The target is a STAS/SEC14 domain-containing protein from Flavobacteriaceae, possibly one domain of a longer chain. The site was a patch of helices and neighbouring loops, and the binder was a nanobody, numbered here sequentially along its chain. Every structure and outcome below was computed, with no binding measurements behind it.

Target: MLTPSIHTTYLKEVLLDFGKIHIYNNFMLAEINEEIVLDMEKCAQIVNISEIYFRHKNFAYITLRRNSYSVDPIIYLEVSHIKNLKAFAIVSSKETDYYNIKIEKHFLQKPLEIFQTVPEAIAWVETIL

Starting nanobody: QVQLQESGGGLVQAGGSLRLSCAASGNDFRIGFMGWYRQAPGKERELVAGISRGGYPYYADSVKGRFTISRDNAKNTVYLQMNSLKPEDTAVYYCAVAAYPLGNRYSLYLYWGQGTQVTVSS

Here is the predicted structure of the unmutated complex.
């Protein structure tokens, strides 16, 4: 299986009312809480975190969809303008997420892929960064 | 299933205005994102404007300041007010709606209207 590269360094955890973000050197790993609707207000909080940790370097966003939540599609249109966001990865074993990515790719103008495991997602984003 | 009824296209002189409407119906769905894409001959379909259920608007750079999107959630209808129209706005405009089944809030479906022609003459 994929082994995290020597470039993967964990920095800290940021807790939000609707989930948590694990900050690594080149990516964010998000876990959103059950039954959340991820809207632009919540997205703005995540974007603010990325501005703190990735201001002058490229990064990826990885979301571990352990919980069931929904995403307002307009978020994908807005985050497509973030120049240093280079890749968007979804980690899930849920069939719904594998179906939804086809629709989500229509809105997001960044590389977007889905994986069964976090190590696979990390390996993939590292090929893009 | 979600059905879309578009209206408001037509022929207009440069500098003129048009208002597009798109009404969405579907008993077993919650309507989320609503918006418009356009496609000119020989070009790929491109986003023009979109609006979330909560009213957050998004605009392509080419239309900012000239177009205004709004929605009426009671009627599940989205409106695009197009002002200061230019010949390069000529295209078929397609209503696009993303919706969730009431019984499965996490399955996302994307529906397209039939398209309405907008022609801006110089």
């Amino acid at each position: 299986m994929l082994t995290p590269s020597i470039h993967t360094t964990y920095l800290k955890e940021v807790l939000l009312d609707f989930g948590k973000i694990h900050i690594y050197n080149n990516f964010m790993l998000a876990e959103i809480n059950e039954e959340i609707v991820l809207d632009m207000e919540k997205c703005a909080q995540i974007v603010n975190i990325s501005e703190i940790y990735f201001r002058h370097k490229n990064f990826a966003y990885i979301t571990l969809r352990r919980n069931s939540y929904s995403v307002d599609p307009i978020i994908y249109l807005e985050v497509s303008h973030i120049k240093n966001l280079k890749a968007f990865a979804i980690v899930s074993s849920k069939e719904t997420d594998y179906y939804n990515i086809k629709i989500e790719k229509h809105f997001l103008q960044k590389p977007l892929e889905i994986f069964q495991t976090v190590p696979e997602a990390i390996a993939w984003v590292e090929t893009i960064l | 299933q979600v059905q879309l009824q578009e209206s408001g296209g037509g022929l207009v002189q440069a500098g003129g205005s048009l208002r597009l409407s798109c009404a969405a119906s579907g008993n077993d769905f919650r309507i989320g994102f609503m918006g418009w894409y356009r496609q000119a001959p020989g070009k790929e379909r491109e986003l023009v404007a979109g609006i979330s259920r909560g009213g957050y608007p998004y605009y392509a750079d080419s239309v900012k300041g000239r177009f205004t999107i709004s929605r009426d959630n009671a009627k599940n209808t989205v409106y695009l007010q197009m002002n200061s129209l230019k010949p390069e706005d000529t295209a078929v405009y397609y209503c696009a709606v993303a919706a969730y089944p009431l019984g499965n809030r996490y399955s996302l479906y994307l529906y397209w209207g039939q398209g309405t022609q907008v022609t801006v003459s110089s």

Each candidate was built from the baseline, the best design so far, and compared with it.

The first candidate changed tyrosine 100 to isoleucine, tyrosine 106 to arginine and leucine 108 to threonine in CDR3. Tyr100 had hydrogen-bonded to the target's Val71 backbone, Tyr106 lay against target Ser68 and Tyr69, and Leu108 against target Pro73 and Ile103. Computed binding dropped sharply. No reliable pose emerged, perhaps because three contacts were disturbed together.

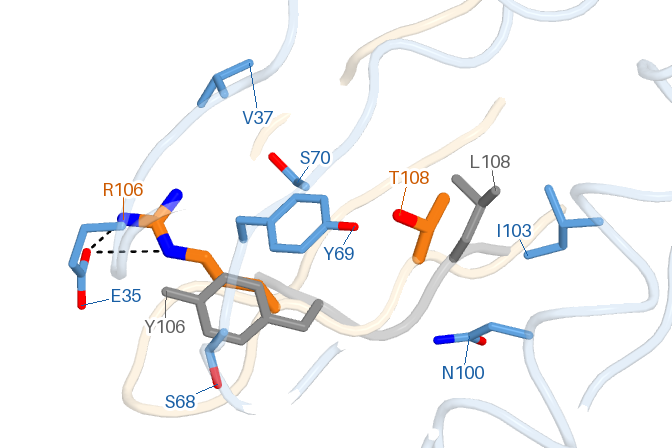
Tyrosine 106 to arginine and leucine 108 to threonine near target Tyr69 and Ile103, with old side chains gray, new ones orange and target residues blue. In every panel, a dashed line is a polar contact in that particular model; the text follows the consensus of the predictions, so the two can differ.

Next came tyrosine 56 to histidine and tyrosine 58 to lysine in CDR2, with leucine 108 to tryptophan. Both tyrosines had covered target Ile74, hydrogen-bonding to Glu78 and His81 respectively. The candidate ranked far lower. Its placement was uncertain; tryptophan may have been too bulky, though no substitution could be singled out.

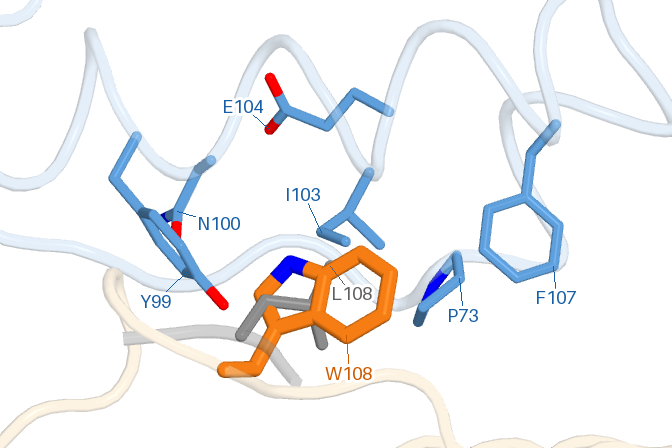
Leucine 108 to tryptophan, overlaid on the baseline pose near target Pro73 and Ile103.

Tyrosine 100 to phenylalanine, tyrosine 109 to phenylalanine and leucine 110 to tyrosine followed in CDR3. Tyr109 had only grazed target Tyr99, while Leu110 rested on target Ile103 and His106. The set was predicted to be very harmful. With no dependable pose, the missing Tyr100 hydroxyl and the larger residue 110 were only suspects.

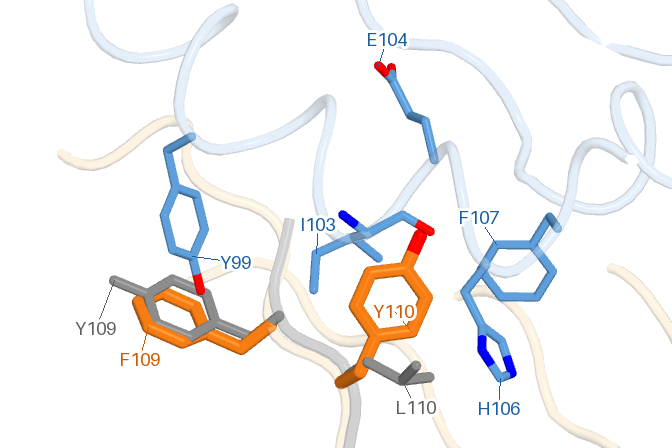
Leucine 110 to tyrosine and tyrosine 109 to phenylalanine, overlaid on the baseline pose near target Tyr99 and His106.

Another CDR3 candidate combined arginine 105 to glycine, serine 107 to valine and tyrosine 109 to phenylalanine. All three had made only glancing contacts, with target Glu35 and Ser70, Thr96 and Asn100, and Tyr99 respectively. The modelled interaction got stronger, and this became the baseline. Val107 packed against target Thr96 and Tyr99, and the binder's Tyr100 reached target Ser70. Added nonpolar contact plausibly helped, although valine was not tested alone.

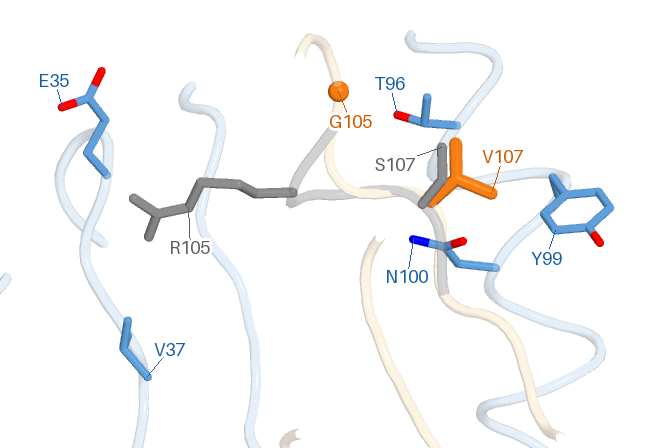
Serine 107 to valine and arginine 105 to glycine near target Glu35, Thr96 and Tyr99.

Aspartate 28 to glycine in CDR1 was paired with proline 57 to threonine in CDR2. Asp28 had no lasting target contact, and Pro57 brushed target Ile74 and Glu78. Computed binding went down. Local contacts were unchanged, but the binder's Tyr58 lost its hydrogen bond to target His81, possibly through a loop shift.

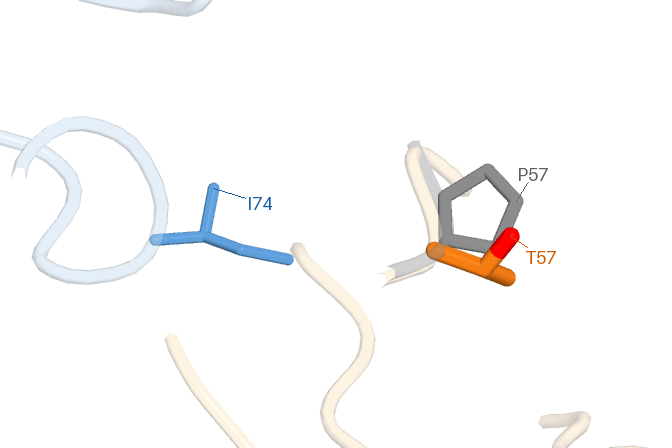
Proline 57 to threonine beside target Ile74.

Tyrosine 56 to glutamate came with valine 107 to proline and phenylalanine 109 to methionine. Tyr56 had packed on target Met40, Ile74 and Glu78, and the other two lay by target Tyr99. The candidate ranked much lower and had no convincing pose. Glutamate may have repelled target Glu78, and proline may have distorted CDR3.

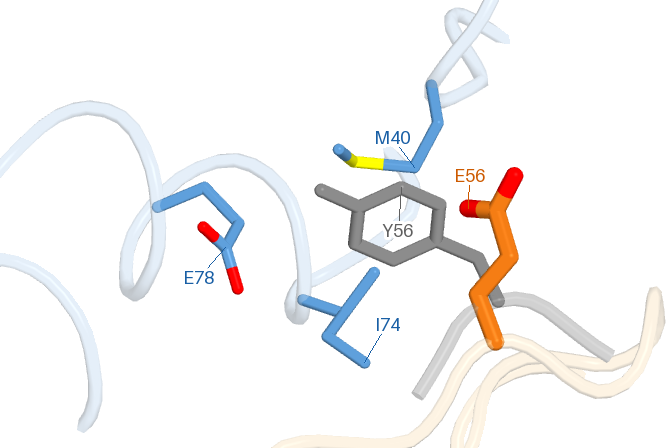
Tyrosine 56 to glutamate near target Met40, Ile74 and Glu78.

Phenylalanine 33 to valine in CDR1 joined tyrosine 58 to asparagine and phenylalanine 109 to tryptophan. Phe33 had contacted target Pro73, Leu77 and Phe107, and Tyr58 also covered Leu77. The modelled interaction got much weaker. No pose was trustworthy, but shrinking two aromatics probably left that hydrophobic patch poorly covered.

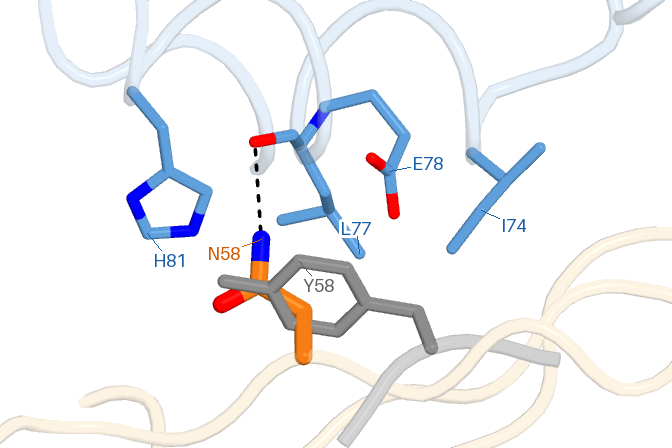
Tyrosine 58 to asparagine near target Ile74, Leu77, Glu78 and His81.

Glycine 32 to aspartate, at a CDR1 position skimming target Asp72, was then combined with proline 57 to threonine. The pair was predicted to be helpful and entered the baseline. Asp32 sat near the like-charged Asp72, which hardly explains a gain. Elsewhere, however, the binder's Phe33, Ala98 and Tyr100 gained packing on target Ile74, Pro73 and Val71 respectively, suggesting that the loops had settled more closely.

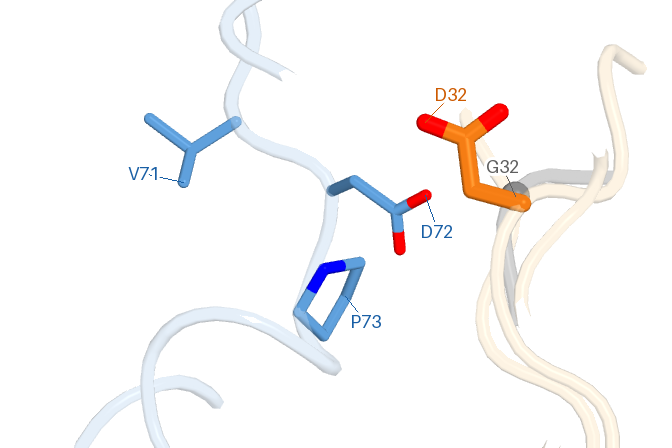
Glycine 32 to aspartate near target Val71, Asp72 and Pro73.

The next candidate changed arginine 30 to phenylalanine, serine 52 to methionine and alanine 98 to leucine, one in each CDR. Arg30 had touched target Val37 and hydrogen-bonded to Ser70, Ser52 met target Ile74, and Ala98 met target Pro73 and Phe107. Computed binding fell steeply. Met52 spread across target Asp72 to Ile74, but Phe30 made no stable contact, Leu98 lost target Phe107, and framework Tyr37 lost a hydrogen bond to target His106. The larger side chains may have displaced their neighbours.

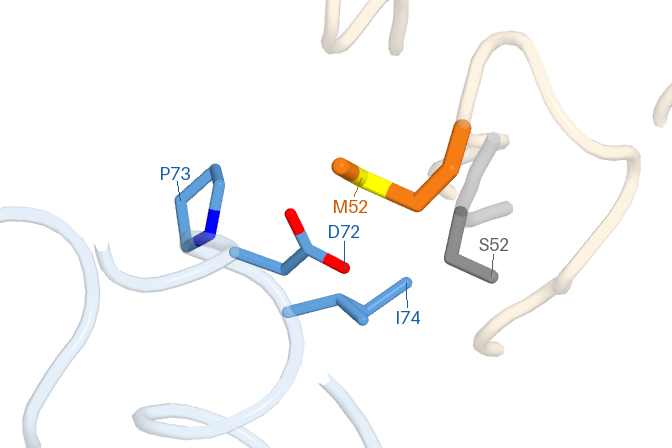
Serine 52 to methionine near target Asp72, Pro73 and Ile74.

In CDR2, glycine 54 to aspartate accompanied tyrosine 58 to lysine. Gly54 had been clear of the target, whereas Tyr58 spanned target Ile74, Leu77, Glu78 and His81. The ranking barely moved, so the baseline stayed. Lys58 kept the His81 hydrogen bond and formed a salt bridge with Glu78, perhaps replacing the ring's contribution, while Asp54 approached the like-charged target Asp39.

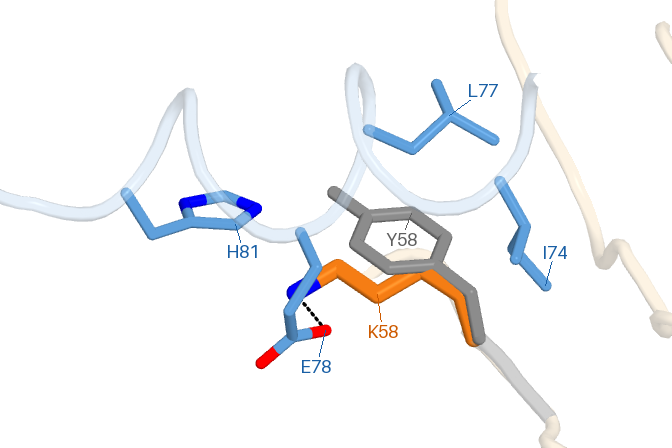
Tyrosine 58 to lysine near target Glu78 and His81.

Those two substitutions were tried again with glycine 103 to arginine, at a CDR3 position away from the target. The trio was predicted to be harmless but was not kept. The salt bridge recurred, Asp54 neared target Asp39 and Asp72, and Arg103 found no partner.

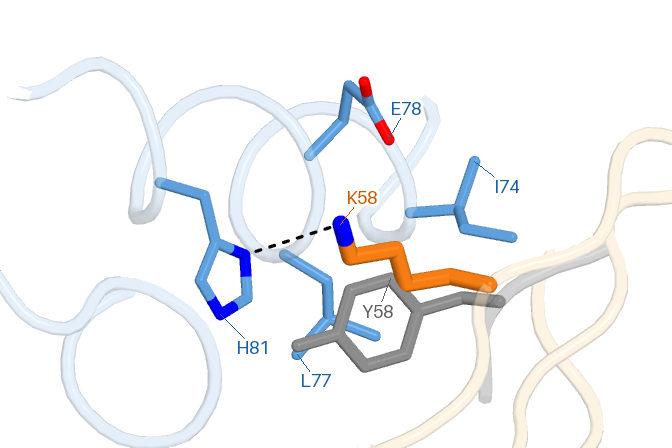
Tyrosine 58 to lysine among target Ile74, Leu77, Glu78 and His81.

Serine 52 to leucine, beside target Ile74, came with tyrosine 100 to aspartate and tyrosine 106 to glutamine. These tyrosines had lined the target loop from Ser68 to Val71. The candidate ranked far lower. Its pose was unresolved; lost aromatic cover and crowding at position 52 were both plausible causes.

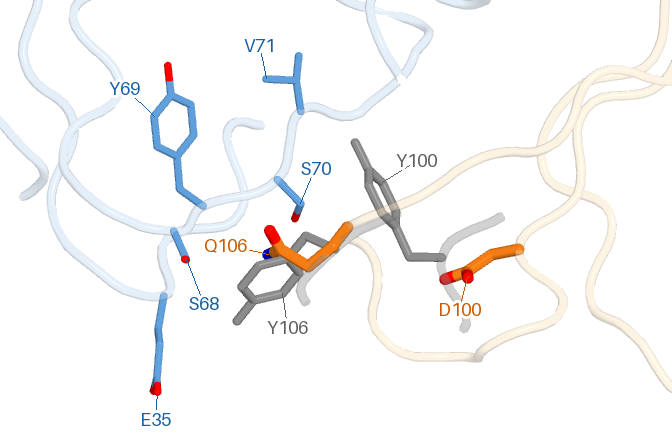
Tyrosine 106 to glutamine and tyrosine 100 to aspartate along target Ser68 to Val71.

Tyrosine 58 to lysine and glycine 103 to arginine were then tested with Gly54 intact, replacing the ring by target His81 and a residue without contacts. Computed binding held level, and the baseline remained. Lys58 again paired with target Glu78, and the similar result suggested that Asp54 had not been masking a gain.

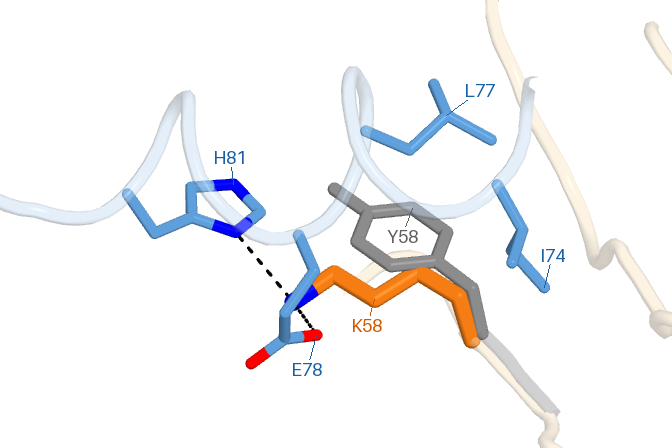
Tyrosine 58 to lysine beside target Leu77, Glu78 and His81.

Tyrosine 106 to phenylalanine was paired with leucine 108 to phenylalanine. Besides packing on target Ser68 to Ser70, and on Pro73 and Ile103, respectively, both had hydrogen-bonded through their backbones to target Asn100. The modelled interaction got far weaker. Phe106 kept its bond but lost target Ser70, while Phe108 lost its bond and traded target Pro73 for Glu104. The binder's Arg30 and Ala98 also lost packing, so the ring at 108 may have pushed the binder out of position.

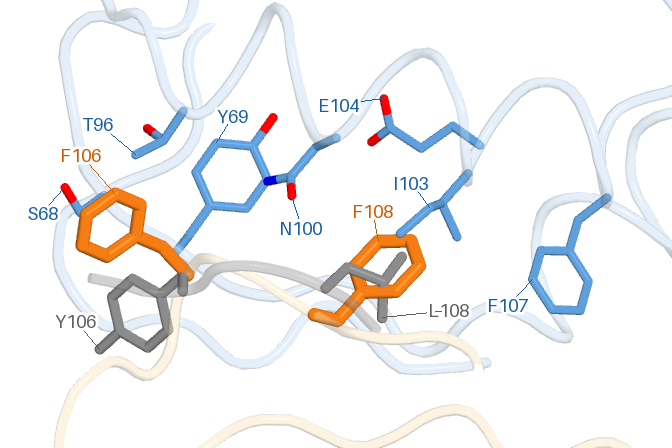
Tyrosine 106 to phenylalanine and leucine 108 to phenylalanine near target Tyr69, Asn100 and Ile103.

Aspartate 28 to glycine and glycine 54 to aspartate, both at positions without steady contacts, were combined with tyrosine 58 to lysine, opposite target Glu78 and His81. The candidate ranked about level and was not adopted. Lys58 packed only on target Ile74 but kept both polar interactions, which apparently sufficed. Gly28 carried no evident cost in this setting.

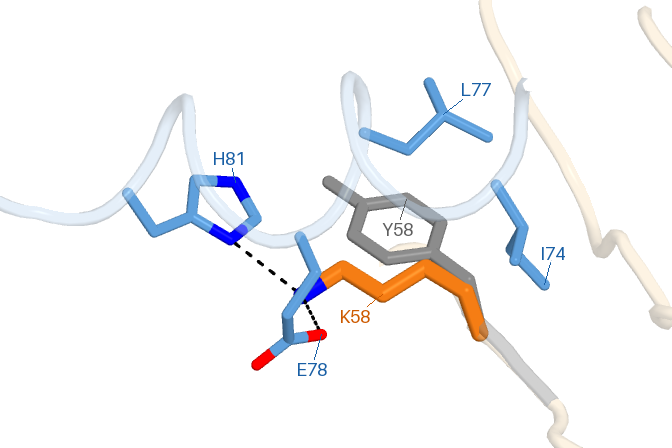
Tyrosine 58 to lysine facing target Ile74, Glu78 and His81.

Serine 52 to phenylalanine and tyrosine 106 to threonine altered the contacts with target Ile74 and Ser68 to Ser70. Together they were predicted to be strongly harmful. Phe52 reached target Pro73, Ile74, Leu77 and Phe107, and the binder's Arg53 gained a salt bridge to target Asp72. Yet Thr106 lost target Ser70, the binder's Phe33 lost Pro73, and its Arg30 lost both contacts. The new ring seemed to compete for already occupied surface.

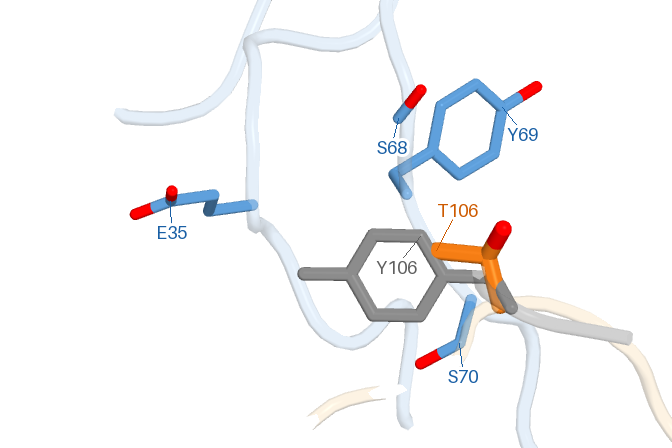
Tyrosine 106 to threonine near target Ser68, Tyr69 and Ser70.

Tyrosine 56 to leucine, tyrosine 100 to phenylalanine and leucine 110 to phenylalanine came next. The tyrosines had hydrogen-bonded to target Glu78 and Val71, and Leu110 had packed on target Ile103, His106 and Phe107. Computed binding went far down. Leu56 and Phe110 retained their packing partners, but both hydrogen bonds vanished, as did that from the binder's Tyr58 to target His81. Nonpolar contact alone was apparently insufficient.

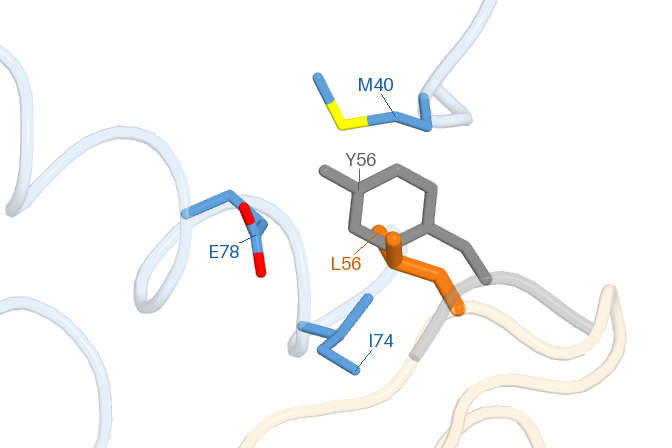
Tyrosine 56 to leucine near target Met40, Ile74 and Glu78.

A CDR1 candidate carried arginine 30 to serine, aspartate 32 to alanine and phenylalanine 33 to glutamate. These residues had faced target Val37 and Ser70, Asp72, and the hydrophobic patch around Leu77 respectively. It ranked much lower. No credible pose formed, plausibly because glutamate put a charge against nonpolar surface.

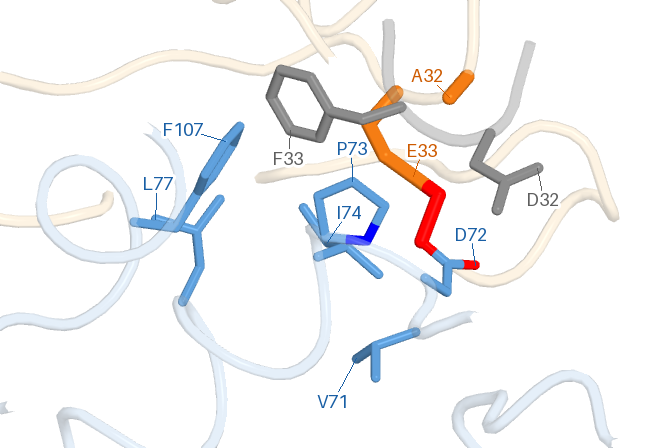
Phenylalanine 33 to glutamate and aspartate 32 to alanine near target Asp72, Pro73, Leu77 and Phe107.

The best design carried glycine 32 to aspartate, proline 57 to threonine, arginine 105 to glycine, serine 107 to valine and tyrosine 109 to phenylalanine. It ranked far higher than the start, with a confidently predicted interface.

Final nanobody: QVQLQESGGGLVQAGGSLRLSCAASGNDFRIDFMGWYRQAPGKERELVAGISRGGYTYYADSVKGRFTISRDNAKNTVYLQMNSLKPEDTAVYYCAVAAYPLGNGYVLFLYWGQGTQVTVSS

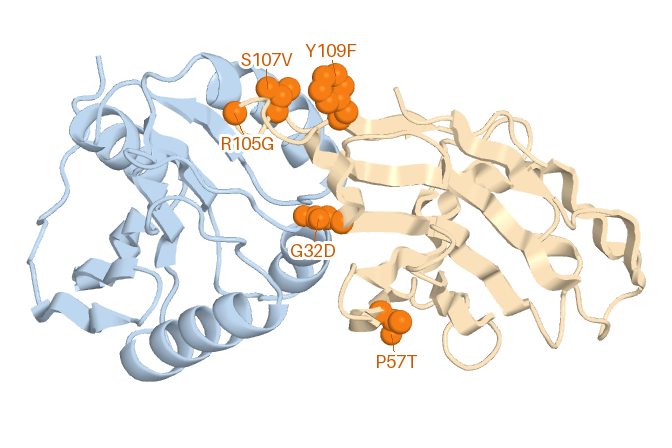
The final complex, with the target pale blue, the binder pale orange and substituted side chains as orange spheres.

Because substitutions came in groups, preferences at single positions remain inferences. The predictions favored hydrophobic cover for target Pro73, Ile74, Leu77, Ile103 and Phe107, supplied by the binder's Phe33, Leu108 and Leu110, with small Ser52 and Ala98 alongside and framework Tyr37 and Trp112 against target His106. They favored tyrosines at binder positions 56, 100 and 106 to combine packing with hydrogen bonds, and Arg30 to reach target Ser70. Binder position 58 accepted tyrosine or lysine opposite target Glu78 and His81. The gains came from changes at lightly engaged positions, including valine at 107 beside target Tyr99. The predictions argued against enlarging binder residues 52, 98, 108 or 110, placing acids at 33, 56 or 100, and giving up established hydrogen bonds for extra nonpolar contact.